# Editing a minibinder against a BrnT family toxin

How can a small protein cover a surface that is partly oily and partly charged? On this BrnT family toxin from Methylocystaceae, aromatic side chains lie among acidic and basic ones, spread over helices, loops and strands. A binder has to shield the nonpolar parts from water while leaving each polar group either solvated or paired.

The target sequence is: MDFEWDEAKRRANIRKHGVDFFDAAAIFENDIFELADDRDDYGEERWVAIGHVDGTVYRVVYTMRFDVIRIISAQRANRRDRERYYQEILSRRD

The starting binder has 78 residues: LIAILAAIVAILKAIILIYDILAESTKSPKDAARYRAKQQEYFKLYLKVYGLRVDAELIAAGRSPSSASGQRDRIRKQ

Computed backbone of the complex, before any changes:
């Protein structure tokens, strides 16, 4: 799994949300819960992944460029999204 | 094994941070690009080792390692 991002956006995301893309990218190595994202008619669909790294649940907005995940933003998931994530993951494993 | 993998993950994250600092501190665009390339090399290794740690933790808990790519597509909002 390969990742990319705009470096200026990575730094802005740290300032705004306190989350580094280098850390958030690791959610894709475990179970994720994806949401349909808003439609951007300017050529790229956006996806939202909710996953966890070391007990922290992140909400990551990304696009796909061929086989490469392009991260647009990342932040800690709010309580509602965390609860949905754990409910979804638990239902898969019973 | 899990403790070793966790230690390696922590070391790799520290290396990624060091290259971030080096890339931001240099005034040479060529050196900055070189540091960012090294950073990406260690980031790819970090993801691989983290994935191995996740698999080891699942096995230790008596669970199957996840098949992440197929699982991601299944959860799309319809």
């Amino acid at each position: 799994m390969d990742f990319e991002w705009d470096e200026a956006k990575r730094r802005a995301n740290i300032r705004k949300h306190g989350v580094d893309f280098f850390d958030a990218a690791a959610i894709f190595e475990n179970d994720i819960f994806e949401l349909a994202d808003d439609r951007d008619d300017y050529g790229e669909e956006r996806w939202v992944a909710i996953g966890h790294v070391d007990g922290t649940v992140y909400r990551v907005v990304y696009t796909m460029r061929f086989d490469v995940i392009r991260i647009i933003s990342a932040q800690r998931a709010n309580r509602r999204d965390r609860e949905r994530y754990y409910q979804e993951i638990l239902s898969r494993r019973d | 094994l899990i403790a070793i993998l966790a230690a390696i993950v922590a070391i790799l994250k520290a290396i990624i941070l060091i290259y971030d600092i080096l890339a931001e501190s240099t005034k040479s665009p060529k050196d900055a690009a070189r540091y960012r390339a090294k950073q990406q090399e260690y980031f790819k290794l970090y993801l691989k080792v983290y994935g191995l740690r996740v698999d080891a933790e699942l096995i230790a808990a008596g669970r199957s390692p996840s098949s992440a790519s197929g699982q991601r597509d299944r959860i799309r909002k319809q």

The binder's contacts come from two helices, a loop and a short strand. All structures and binding changes described here are a computational model's predictions, not observations. Each variant is made from the best design so far and compared with it. Target residues are always labelled as such; all others belong to the binder.

## Variant 1: A32K, Y46H, R53K

Together, these helix 2 edits are predicted to improve binding. Position 32 has no lasting target contact before or after. Y46 rests against target A26, whereas the smaller H46 only grazes target F22 and A26, and K53 preserves the salt bridge of R53 to target D54.

Elsewhere, Y50 gains a hydrogen bond to the backbone of target D54, I75 forms a backbone hydrogen bond with target E34, and R74 is no longer near the like charge of target R92. These adjustments may explain the result, but no single edit can be credited. All three are carried forward.

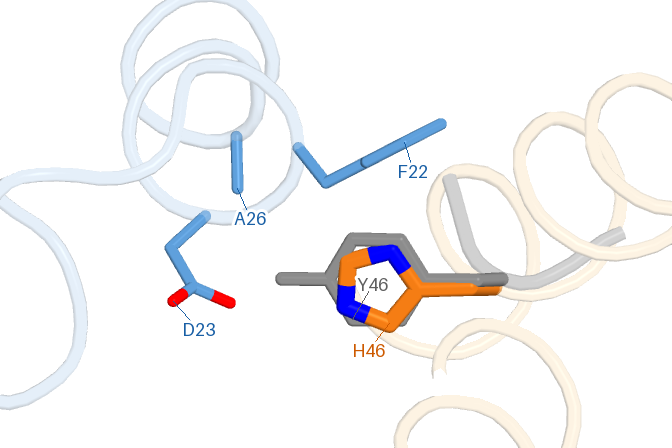
Y46H beside target F22, D23 and A26, with the old side chain in gray, the new one in orange and target residues in blue. Here and below, any dashes link polar atoms that lie close in one sampled model; the text goes by what most predictions agree on, which may be fewer bonds.

## Variant 2: R63Q

R63Q leaves predicted binding about the same. In the loop, R63 lies against target R93, bringing positive charges together. Neutral glutamine removes that repulsion but also most of the contact, so the effects may cancel. R63 stays.

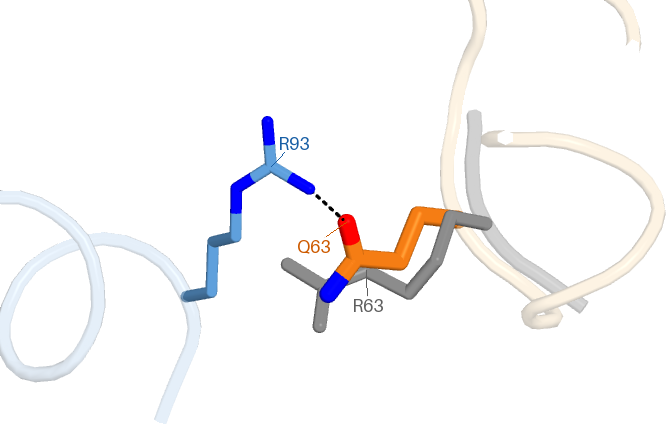
R63Q beside target R93.

## Variant 3: R36K, Q40A, Q71H

This trio makes little predicted difference. On helix 2, K36 retains the salt bridge to target E7, losing both arginine's packing there and its proximity to the positive target R10 and R11. Q40A removes glancing contacts with target F3, W5 and F22, and neither residue at loop position 71 engages the target consistently. The edits are not kept.

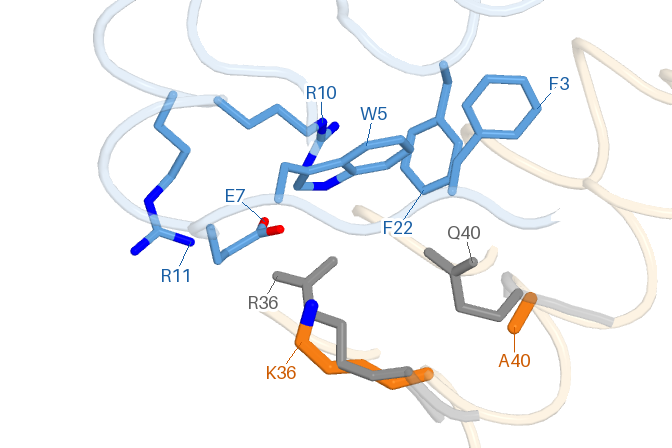
R36K and Q40A with target F3, W5, E7, R10, R11 and F22.

## Variant 4: K77R

With K77R, predicted binding is essentially unchanged. This strand position exchanges a faint contact with target A36 for one with target E34, while L47 loses its packing against target E29. Arginine keeps the charge and finds no firm partner, so it seems to offer nothing new. K77 remains.

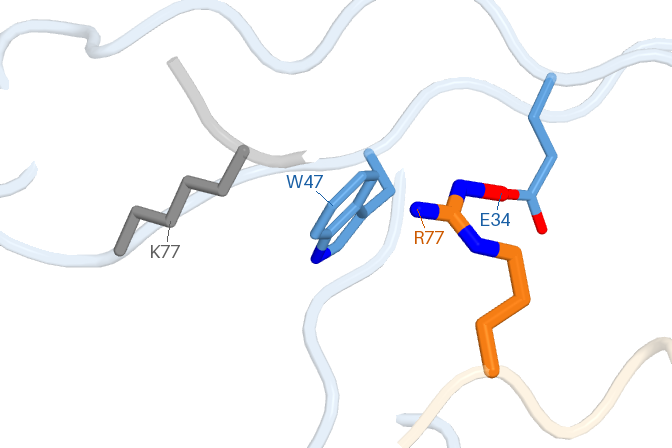
K77R near target E34 and W47, with the old binder laid onto the new pose.

## Variant 5: L47Y, G51R, D73H

The result is a large predicted loss, and the model cannot place the binder reliably. Beforehand, L47 on helix 2 fits against target F3, A26 and E29, G51 skims target E29, and strand residue D73 forms a salt bridge with target R92. Larger side chains may crowd the helix, and histidine gives up the negative charge, but these causes cannot be separated. The variant is discarded.

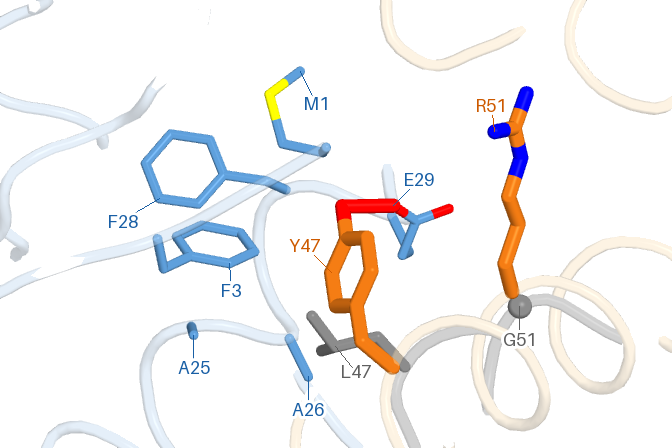
L47Y and G51R with target M1, F3, A25, A26, F28 and E29.

## Variant 6: R36G

Removing this side chain has almost no predicted effect on binding. G36 loses the packing and salt bridge with target E7, but also the repulsion from target R10 and R11. A salt bridge surrounded by like charges may be worth little overall. With no gain, R36 stays.

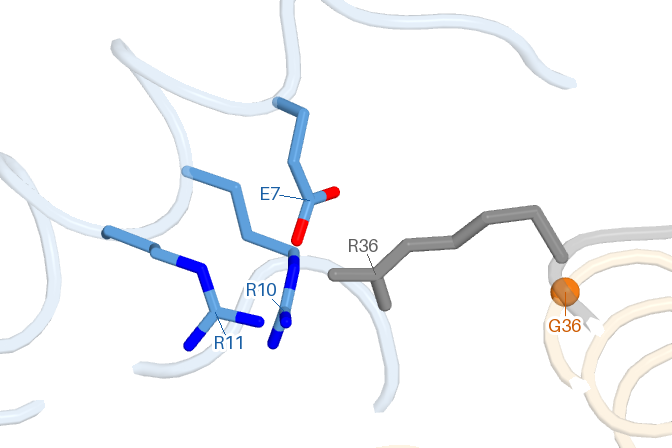
R36G beside target E7, R10 and R11.

## Variant 7: Q39F, Y50F, G51A

These helix 2 edits are predicted to impair binding severely, leaving the binding arrangement uncertain. Q39 normally touches target F22. Y50 lies against target A26, E29 and V53 and hydrogen-bonds to the backbone of target D54. Phenylalanine lacks the hydroxyl for that bond, while added bulk at 39 or 51 could obstruct the fit. Any of these may contribute, and none is kept.

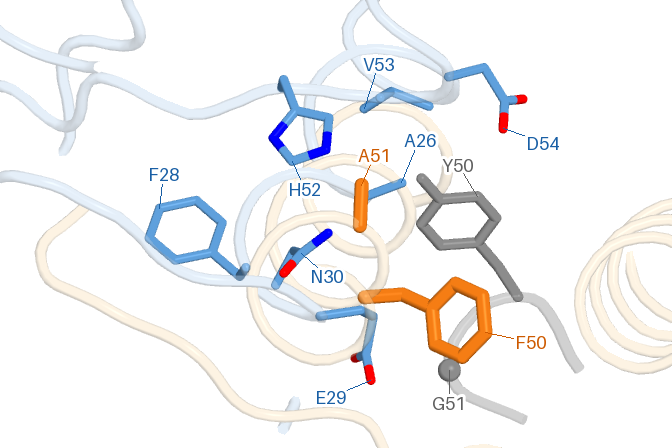
Y50F and G51A near target A26, E29, N30, V53 and D54, with the variant laid onto the earlier design's pose.

## Variant 8: E24G, F43N, R72N

This variant is predicted to bind far worse, and has no dependable docked structure. F43 on helix 2 had nestled among target F3, W5, F22 and A25, a nonpolar pocket that small, polar asparagine should fill poorly. However, E24G also removes a salt bridge to target R11 and may loosen helix 1, while R72N replaces a loop residue touching target I32. The blame cannot be divided, and all three are dropped.

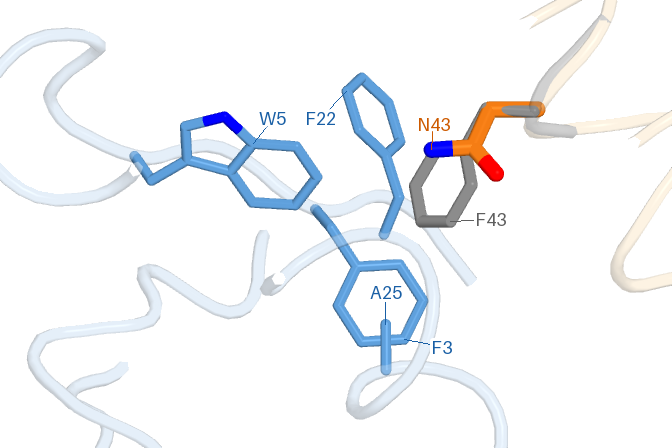
F43N among target F3, W5, F22 and A25, with the variant laid onto the earlier design's pose.

## Variant 9: V54R

On its own, V54R is predicted to diminish binding sharply. V54 on helix 2 sits against target N30. Arginine replaces that packing with a hydrogen bond to the backbone of target E29, and Y50 gains one to target N30. The contacts do not readily explain so large a change, though a long, charged chain may fit poorly where compact valine sat. V54 stays.

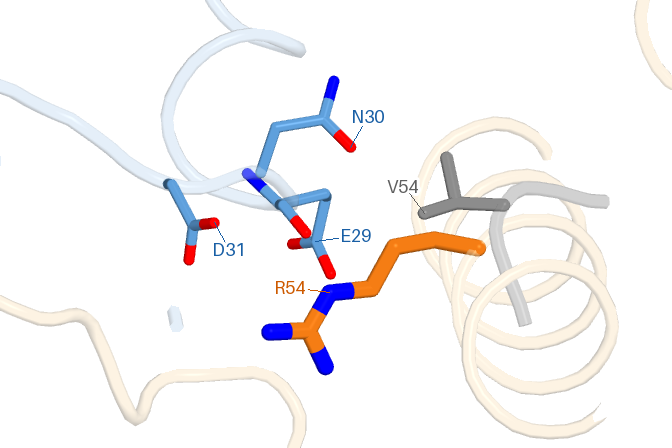
V54R beside target E29, N30 and D31.

## Variant 10: V54Y, R63E, Q71Y

Here the binder is predicted to bind worse. Y54 keeps contact with target N30 and hydrogen-bonds to target D31, E63 touches target R93 without the former repulsion, and Y71 reaches target M1. Yet the whole binder shifts. Although Y50 gains contact with target N30, R36 loses its packing against target E7 and I75 its backbone bond with target E34. Local gains may come at the expense of the overall fit, and the edits are set aside.

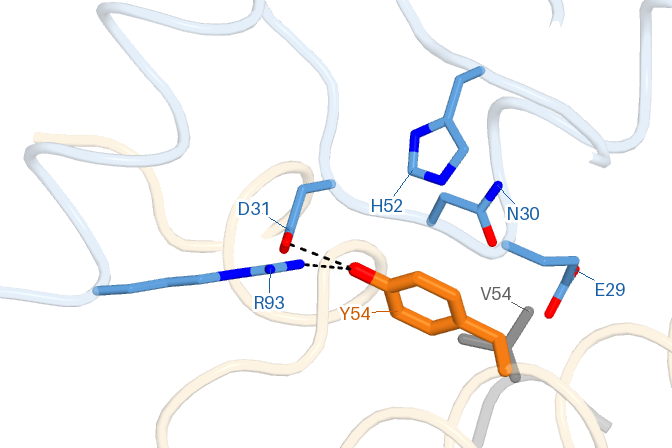
V54Y with target E29, N30, D31, H52 and R93.

## Variant 11: I16T

I16T brings a predicted loss. On helix 1, both isoleucine and threonine touch target F22, so the contact partner alone does not explain it. Threonine is smaller and carries a hydroxyl, which probably makes it a poorer cover for an aromatic ring. I16 is retained.

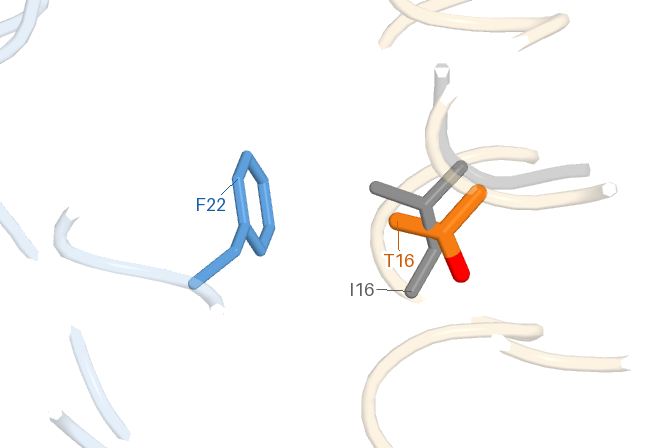
I16T beside target F22.

## Variant 12: K13R

K13R is predicted to boost binding. In the best design so far, K13 on helix 1 only brushes target D23, whereas R13 forms salt bridges with target D20 and D23. Arginine's broad guanidinium group can bridge neighbouring carboxylates, a likely reason for the gain.

Elsewhere, Y50 gains a hydrogen bond to target N30, binder D20 loses a salt bridge to target R11, and L47 loses contact with target E29. R13 joins the best design so far.

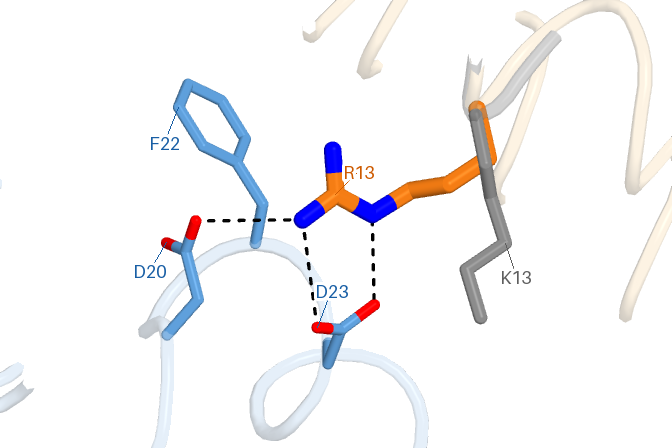
K13R with target D20, F22 and D23.

## Variant 13: R13Q, R36L, F43I

The combination is predicted to bind far worse, with no trustworthy placement on the target. Glutamine cannot make the salt bridges of R13 to target D20 and D23, nor leucine that of R36 to target E7. Isoleucine is nonpolar but lacks the flat ring F43 offers the aromatic pocket. Since R36G was tolerated, positions 13 and 43 are the likelier causes. The edits are rejected.

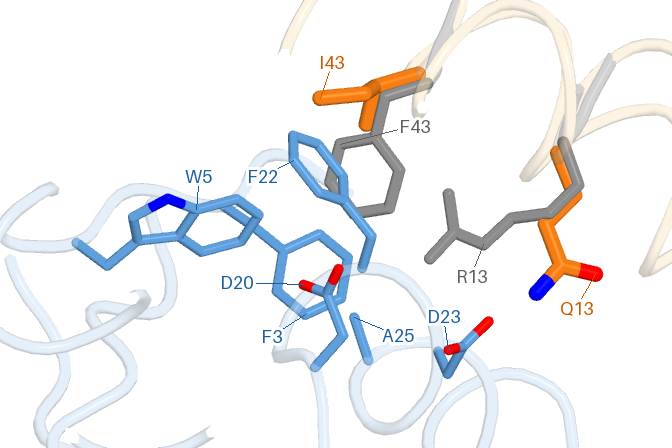
F43I and R13Q with target F3, W5, D20, F22, D23 and A25, the variant laid onto the earlier design's pose.

## Variant 14: D20E, E24S, F43H

A large predicted loss follows, and the model settles on no convincing complex. On helix 1, binder D20 and E24 had paired with target R10 and R11 respectively, despite the nearby negative target E7. The edits lengthen one acid and remove the other, while histidine brings a smaller, more polar ring to the pocket. That is a plausible mismatch, though not one tested alone. Nothing is carried forward.

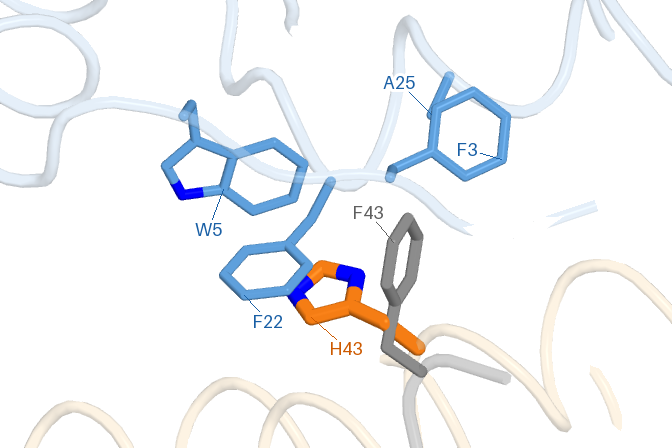
F43H among target F3, W5, F22 and A25, with the variant laid onto the earlier design's pose.

## Variant 15: I16S

This single edit is predicted to impair binding greatly, and the binder's position becomes uncertain. Serine has even less nonpolar surface than threonine with which to replace isoleucine against target F22. Together, the two variants suggest that this spot needs hydrophobic bulk. I16 stays.

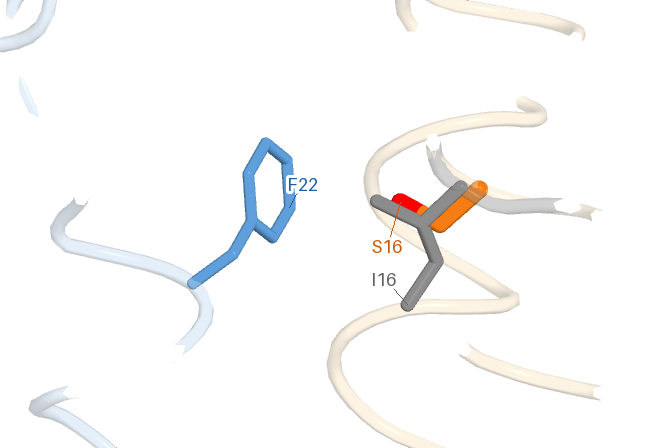
I16S beside target F22, with the variant laid onto the earlier design's pose.

## Variant 16: R36I, L47H, K77R

Predicted binding falls steeply, and no reliable arrangement emerges. R36I forfeits the salt bridge to target E7, and L47H puts a polar ring where leucine met target F3 and A26. K77 had by now been lying against target F33 and L35, with a backbone bond to target E34. The earlier tolerance of R36G and K77R points toward L47H, although those were tested in a different background. The variant is dropped.

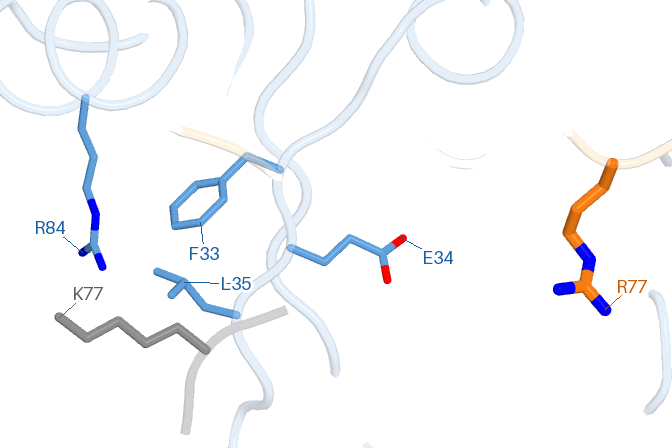
K77R near target F33, E34, L35 and R84, with the variant laid onto the earlier design's pose.

## Variant 17: Q39H, L47I, R76V

These edits are predicted to diminish binding greatly, again without a dependable structure. On the strand, R76 had lain against target W47 and formed a salt bridge with target E34; short, neutral valine lacks the reach and charge for this. Q39H alters a contact with target F22, and L47I moves a branch closer to the backbone beside target F3 and A26. Each could matter, and none is kept.

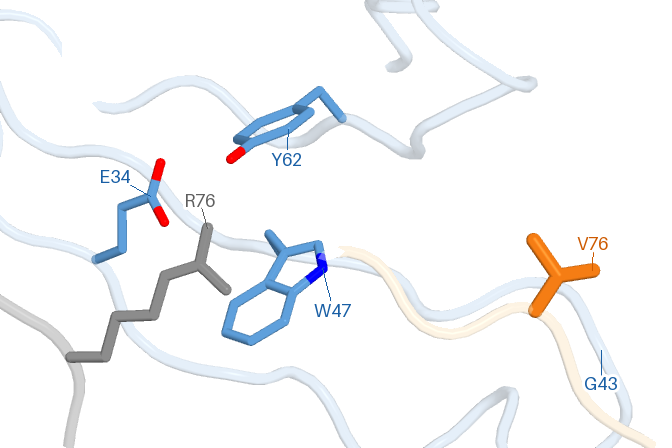
R76V near target E34, G43, W47 and Y62, with the variant laid onto the earlier design's pose.

## Variant 18: D73L

D73L yields a predicted gain. In the best design so far, strand residue D73 forms a salt bridge with target R93 but sits near the like charge of target D31. Leucine gives up both, keeps the backbone hydrogen bonds to target D31 and I32, and nestles against target D31, I89, R92 and R93. Arginine side chains have nonpolar stems, so this charged-looking site can plausibly reward a hydrophobic residue.

Nearby, I75 gains contact with target I89, R76 hydrogen-bonds to target Y62 and the Q71 backbone to target R93, while R72 loses its packing against target E29. L73 is carried forward.

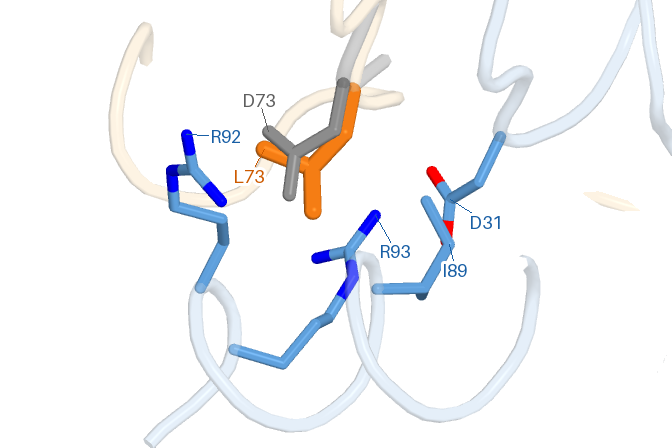
D73L among target D31, I89, R92 and R93.

## Variant 19: R36E, L73R, K77Q

With these edits, the design is predicted to bind worse. E36 makes no lasting target contact. R73 keeps its backbone bond to target I32, but loses contact with target I89 and R93 and brings positive charge near target R92. Q77 swaps a salt bridge with target E88 for hydrogen bonds to target R84 and E88, and loses a backbone bond to target A36. Elsewhere, K44 loses its salt bridge to target D2. A poorer strand fit is a reasonable inference, though no edit is isolated. The variant is not kept.

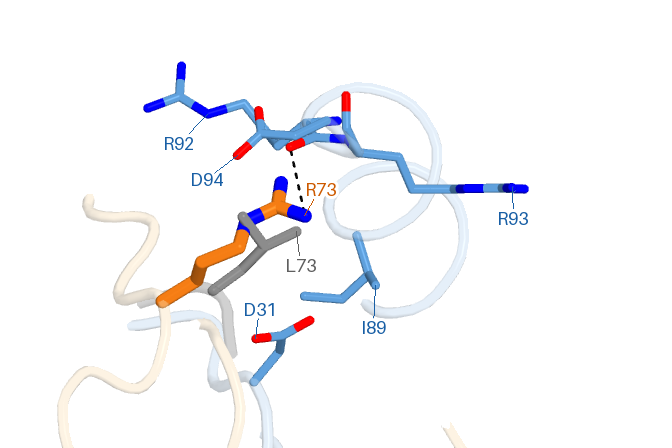
L73R among target D31, I89, R92, R93 and D94.

## The resulting design

The overall best is variant 18, which carries K13R, A32K, Y46H, R53K and D73L. It is predicted to bind far better than the starting design, and its interface is modelled with confidence.

Its sequence is: LIAILAAIVAILRAIILIYDILAESTKSPKDKARYRAKQQEYFKLHLKVYGLKVDAELIAAGRSPSSASGQRLRIRKQ

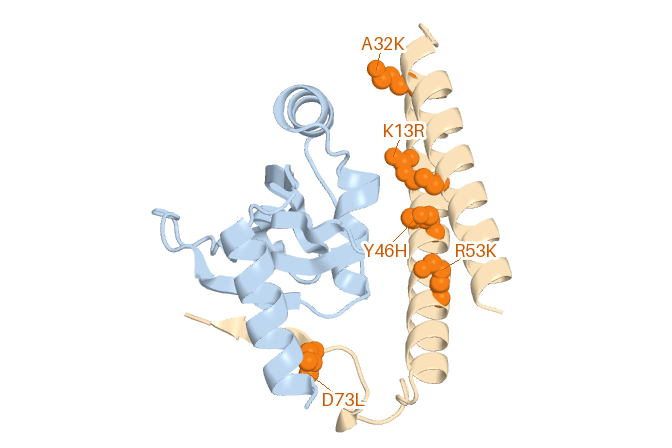
The final complex, with the target in pale blue, the binder in pale orange and side chains that differ from the start as orange spheres.

## What this target wants from a binder

The predictions favor nonpolar cover for the patch around target F3, W5, F22, A25 and A26, supplied by I16, F43 and L47. The evidence is most direct at 16, where smaller, polar residues bring predicted losses. Every replacement of F43, L47 or Y50 fares badly too, but always alongside other edits. Next to this patch, Y50 offers both a ring and a hydrogen bond, and position 54 appears to suit compact valine.

Along the strand, the predictions favor backbone pairing with target I32, E34 and A36, nonpolar L73 and I75 against target I89 and R92, and a long, basic R76 near target E34 and W47. Charge seems most useful where its partners are clearly opposite, as with R13 beside target D20 and D23. Positions 36 and 63, which lie near like charges, tolerate some substitutions.

The changes to avoid are small or polar side chains against the aromatic patch, bulky ones at 54 and, probably, charged ones at 73. A new hydrogen bond or salt bridge is best weighed against the packing it displaces and the charges around it.